# Redesigning an antibody Fv against a SnoaL-like polyketide cyclase

The target is a bacterial SnoaL-like polyketide cyclase: MSDNNAVAAVTGFFTEVWQNKNPEMADKFVTESFAVTSGGKVIGPRPVFKQWVSGFLASINDFSFEIIEIFQNQTGDRVTARWRVTGKNNGFMGTEACQSPIDMTGTAVFHVLENGLLQHNWVERNAHEVFQSFKK

The starting Fv, numbered sequentially along each chain: VH: EVQLVQSGAEVKKPGESLKISCKGSGYDFASSFIGWVRQMPGKGLEWMGIIYPKFDWTRYSPSFQGQVTISADKSITTAYLQWSSLKASDTAMYYCARFTDPDDPRDTQLWGQGTLVTVSS VL: DIVMTQTPLSSPVTLGQPASISCRSSQSLELRPGINLLSWLQQRPGQPPRLLIYEASNRVSGVPDRFSGSGAGTDFTLKISRVEAEDVGVYYCMQRLKETVTFGGGTKVEIK

All structures and binding outcomes here are computed predictions, not measurements.

## Round 1: VL R32Q and E99R

Q: VL Arg32 touches target Leu117, while VL Glu99 forms a salt bridge with target Arg46 and touches Pro47. What do R32Q and E99R do?

A: The pair is heavily disfavored by the calculation, which finds no reliable binding mode. VL Arg99 may repel target Arg46, though neither replacement is tested alone.

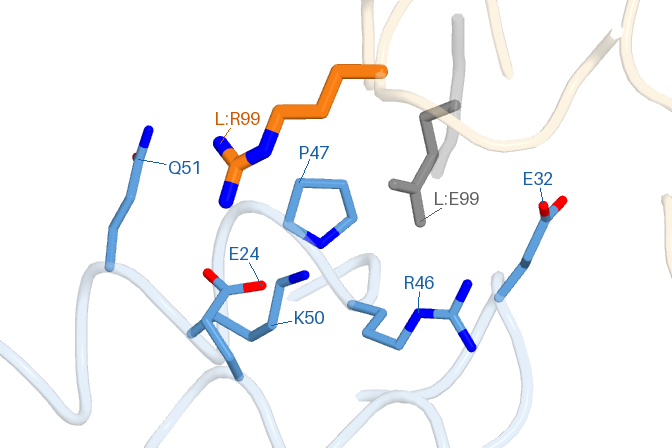
VL E99R overlaid on the earlier pose near target Glu32, Arg46 and Pro47, with the old side chain gray, the new orange and the target blue. Throughout, dashed lines are the polar contacts of just the one model drawn; the text follows the consensus of the predictions, so the two can differ.

## Round 2: VH T58I

Q: VH Thr58 makes no lasting target contact. Does the greasier T58I matter?

A: The prediction hardly moves, so the starting design stays. Ile58 also remains out of contact, although VL Glu99 gains contact with target Glu32.

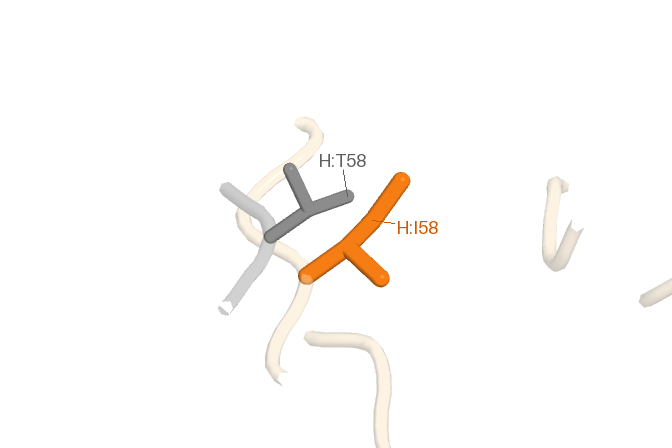
VH T58I, with no target residue close enough to draw.

## Round 3: VH D104S

Q: VH Asp104, in CDR-H3, has no steady partner either. What if D104S removes its charge?

A: This is predicted to bind better and becomes the current lead. Ser104 makes no stable contact, so contacts offer little explanation. Less negative charge may suit a loop facing target Glu32.

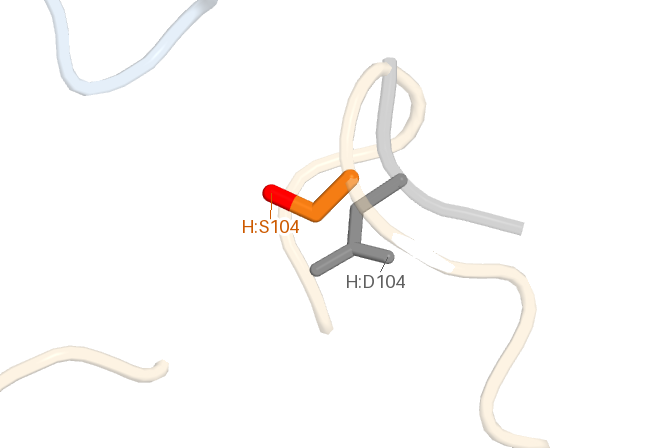
VH D104S, with no target residue in drawing range.

## Round 4: VH D101H and D103F

Q: VH Asp101 hydrogen-bonds to target Glu32 and Ser33, and VH Asp103 touches target Thr31, Asn115 and Leu117. How do D101H and D103F fare?

A: They come out far behind in the prediction, without a dependable pose. Losing Asp101's hydrogen bonds is a plausible cause, but either ring could crowd the site.

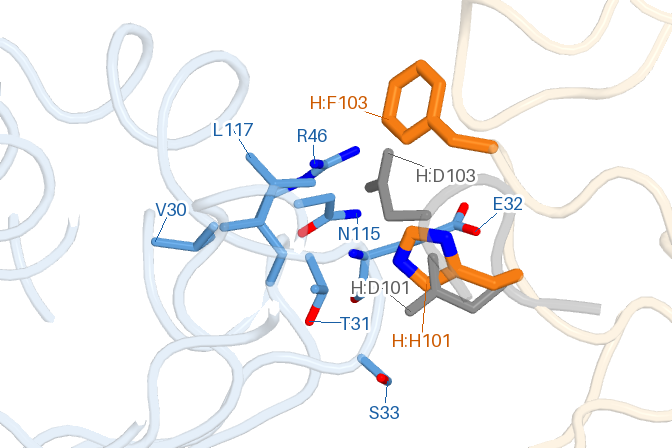
VH D101H and D103F overlaid on the earlier pose near target Thr31, Glu32, Ser33 and Leu117.

## Round 5: VH Y52R

Q: VH Tyr52 rests against target Ser33. What follows from Y52R?

A: The modelled interaction gets much weaker, and the Fv's placement becomes uncertain. A flexible, charged chain probably cannot substitute for the flat ring.

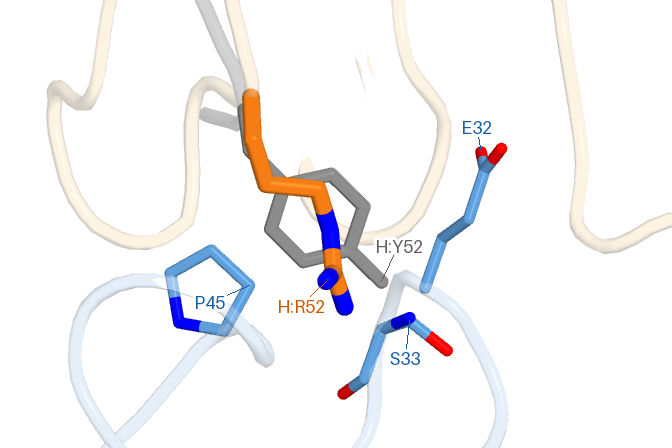
VH Y52R beside target Glu32, Ser33 and Pro45.

## Round 6: VH F55Y and D103L

Q: VH Phe55 covers target Ala35, Val42, Gly44 and Pro45, while VH Asp103 meets target Thr31, Asn115 and Leu117. What about F55Y with D103L?

A: A predicted gain makes this the current lead. Tyr55 covers the same patch, and Leu103 keeps the target Leu117 contact and the backbone bond to Asn115 but leaves Thr31. These contacts do not reveal which replacement helps.

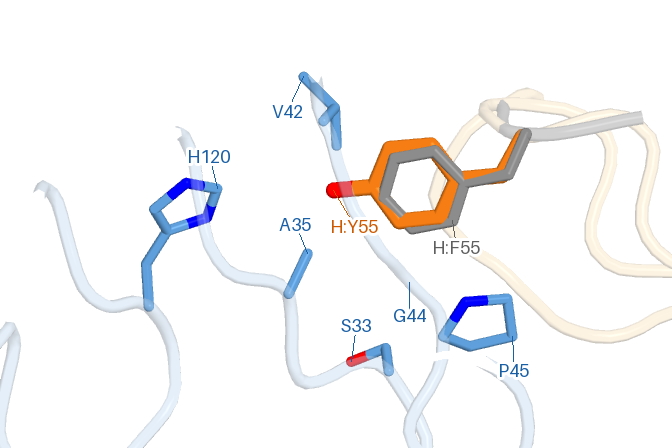
VH F55Y beside target Ala35, Val42, Gly44 and Pro45.

## Round 7: VH L103D

Q: VH Leu103 contacts target Asn115 and Leu117. What happens when L103D restores aspartate?

A: The prediction is about level, and the current lead keeps leucine. Asp103 still touches target Leu117 but lacks the Asn115 bond. This suggests that F55Y supplies most of the previous gain.

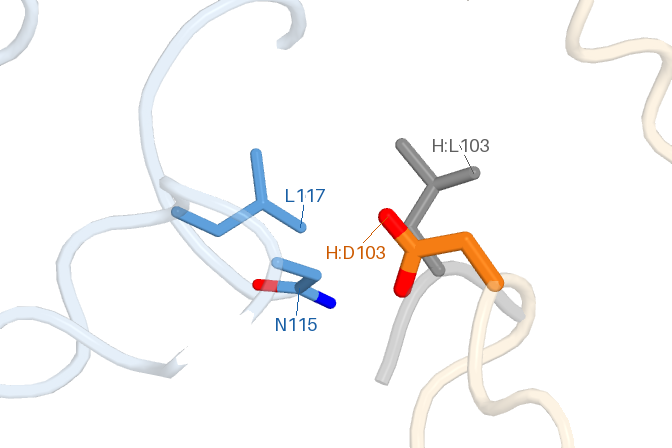
VH L103D beside target Asn115 and Leu117.

## Round 8: VH P102V

Q: VH Pro102 lies against target Glu32. What does P102V change?

A: The modelled interaction gets stronger, and valine joins the current lead. It keeps the packing and adds a backbone hydrogen bond to target Glu32, perhaps because it has the amide hydrogen that proline lacks. VL Glu99 also leaves that like-charged residue and pairs with target Lys50, which may help.

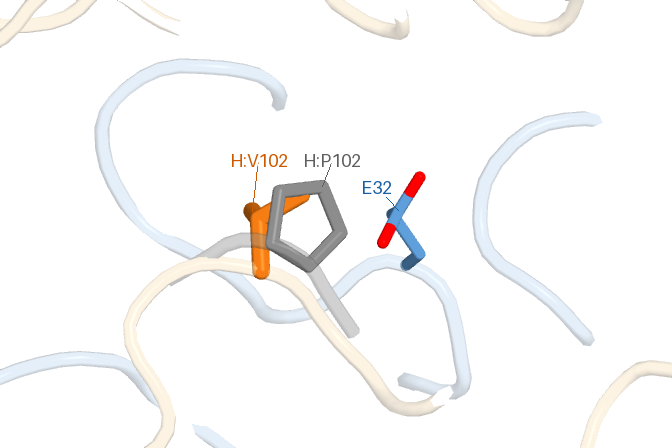
VH P102V beside target Glu32.

## Round 9: VH F33E

Q: VH Phe33 presses against target Glu32 and Ser33. How is F33E received?

A: It brings a large predicted loss, and no convincing pose emerges. Removing the ring and placing an acid beside target Glu32 may both hurt.

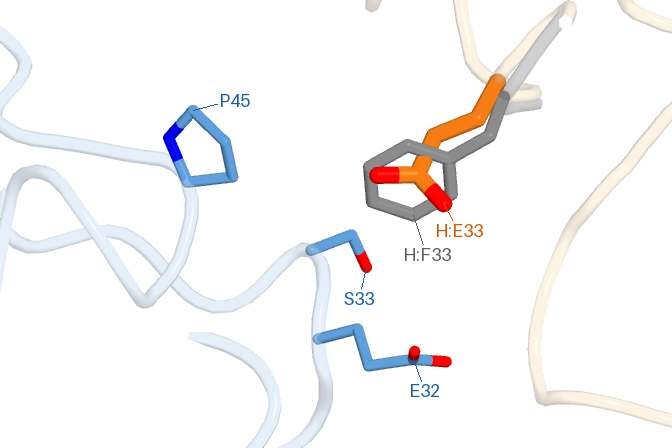
VH F33E overlaid on the earlier pose near target Glu32, Ser33 and Pro45.

## Round 10: VH F33N

Q: What if F33N puts a neutral amide where VH Phe33 meets target Glu32 and Ser33?

A: It is predicted to bind far worse. Asn33 holds no lasting contact, suggesting that losing the ring is costly even without charge repulsion.

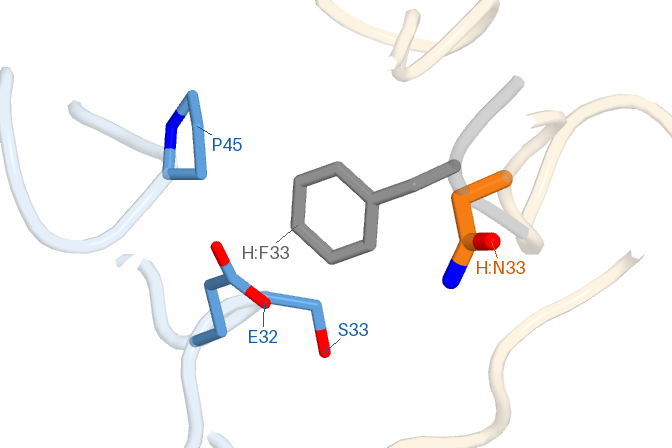
VH F33N beside target Glu32, Ser33 and Pro45.

## Round 11: VH R59Y

Q: VH Arg59 only grazes target Pro47. Where does R59Y leave the design?

A: Far behind the current lead in the prediction. Tyr59 settles against target Pro47, but VH Tyr55 loses target Ala35, Gly44 and Pro45 as VH Trp57 moves onto its patch. That rearrangement probably outweighs the new contact.

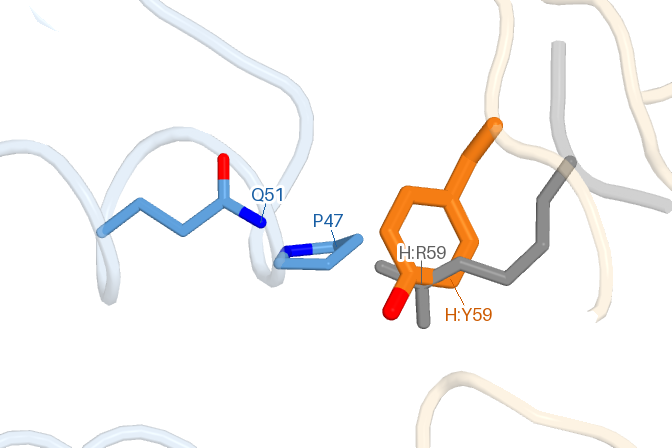
VH R59Y beside target Pro47 and Gln51.

## Round 12: VH Y55H and V102I

Q: VH Tyr55 spans target Ala35, Val42, Gly44 and Pro45, and VH Val102 bonds to target Glu32. What do Y55H and V102I bring?

A: The calculation strongly disfavors them. His55 retains only target Gly44 and Pro45, while Ile102 touches target Glu32 without the backbone bond. Either loss could be responsible.

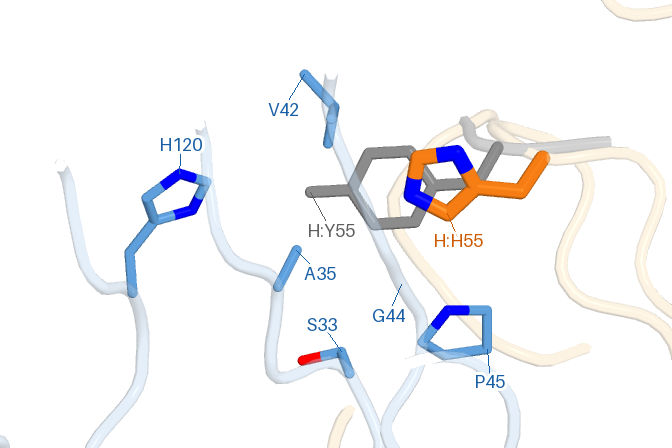
VH Y55H beside target Ala35, Val42, Gly44 and Pro45.

## Round 13: VH Y52T

Q: VH Tyr52 contacts target Ser33. What is the effect of Y52T, which keeps a hydroxyl on a shorter side chain?

A: Predicted binding is much worse. Thr52 loses target Ser33 and merely brushes Pro45, so the ring's reach and shape seem to matter.

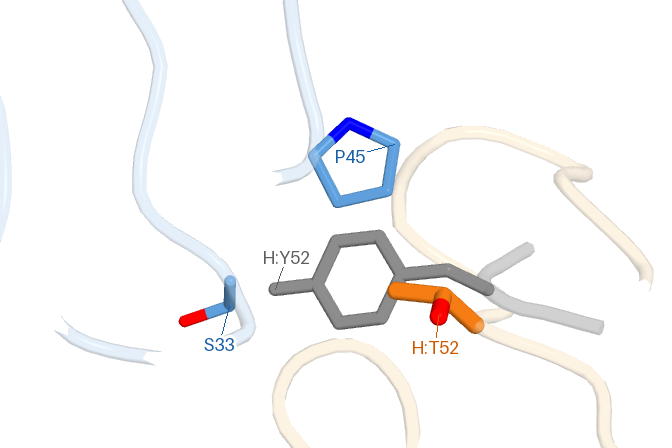
VH Y52T beside target Ser33 and Pro45.

## Round 14: VH F33W and Y55I

Q: VH Phe33 touches target Glu32 and Ser33, and VH Tyr55 covers the patch around target Val42. How do F33W and Y55I compare?

A: Together they produce a large predicted loss. Trp33 touches target Glu32 and Pro45 and hydrogen-bonds to Ser33, but Ile55 reaches only target Pro45, and VH Trp57 loses target Pro45 and Val48. Reduced CDR-H2 packing may be the cause, though neither replacement is isolated.

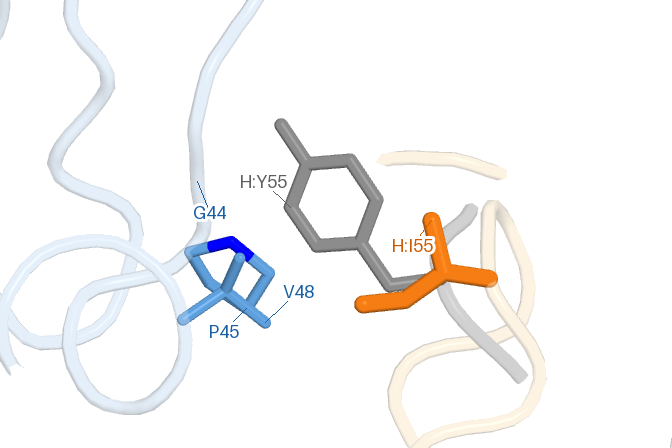
VH Y55I near target Gly44, Pro45 and Val48, with the old binder overlaid on the new pose.

## Round 15: VH F33L

Q: F33L keeps a hydrophobic side chain where VH Phe33 meets target Glu32 and Ser33. What results?

A: The modelled interaction is much weaker. Leu33 scarcely reaches target Glu32, and VL Glu99 loses its salt bridge to target Lys50. Hydrophobicity alone appears insufficient.

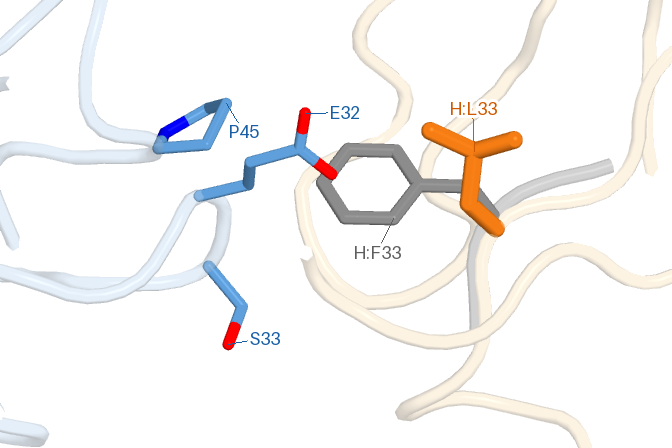
VH F33L beside target Glu32, Ser33 and Pro45.

## Round 16: VH Y52S and D101N

Q: VH Tyr52 touches target Ser33, while VH Asp101 hydrogen-bonds to target Glu32 and Ser33. What comes of Y52S with D101N?

A: The pair falls far behind in the prediction. Ser52 loses steady contact, Asn101 only skims target Thr31 and Glu32, and VH Val102 lets go of target Glu32. Both replacements may contribute.

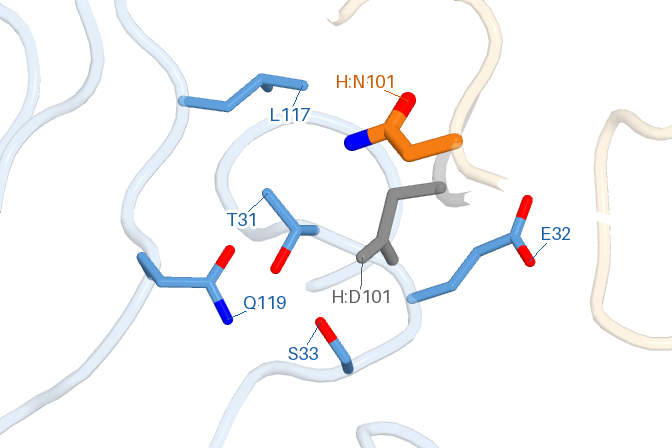
VH D101N beside target Thr31, Glu32 and Ser33.

## The final design: VH F55Y, P102V, D103L and D104S

The best design, reached in round 8, is predicted to bind far better than the start: VH: EVQLVQSGAEVKKPGESLKISCKGSGYDFASSFIGWVRQMPGKGLEWMGIIYPKYDWTRYSPSFQGQVTISADKSITTAYLQWSSLKASDTAMYYCARFTDVLSPRDTQLWGQGTLVTVSS VL: DIVMTQTPLSSPVTLGQPASISCRSSQSLELRPGINLLSWLQQRPGQPPRLLIYEASNRVSGVPDRFSGSGAGTDFTLKISRVEAEDVGVYYCMQRLKETVTFGGGTKVEIK

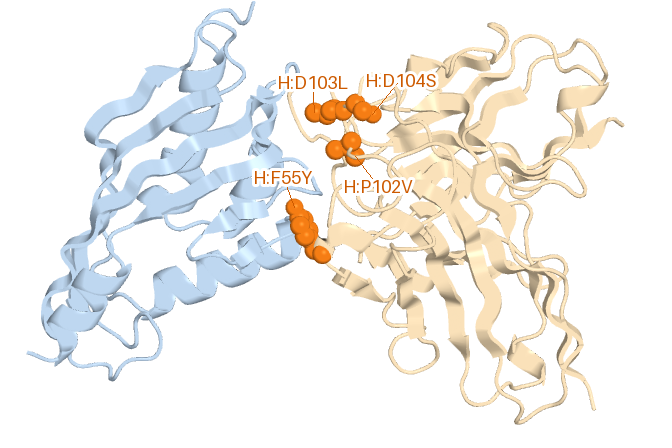
The final complex, with the target pale blue, the binder pale orange and side chains that differ from the start as orange spheres.

## What this target wants

The predictions favor a close fit around target Glu32 and Ser33. That means aromatic rings at VH Phe33 and Tyr52, hydrogen bonds from VH Asp101 and the VH Val102 backbone, and a salt bridge from VL Arg96. Asp101 appears worth keeping despite the nearby like charge.

They also favor large aromatics, VH Tyr55 and Trp57, on the mostly nonpolar patch around target Pro45, and designs that keep VL Glu99 near target Arg46 or Lys50. VH position 103 accepts leucine or aspartate, while serine is preferred to aspartate at VH 104.

The predictions argue against small or charged side chains at VH 33 and 52, even leucine at VH 33, and tyrosine at VH 59. Here, new contacts that come at the expense of existing aromatic packing look like a poor trade.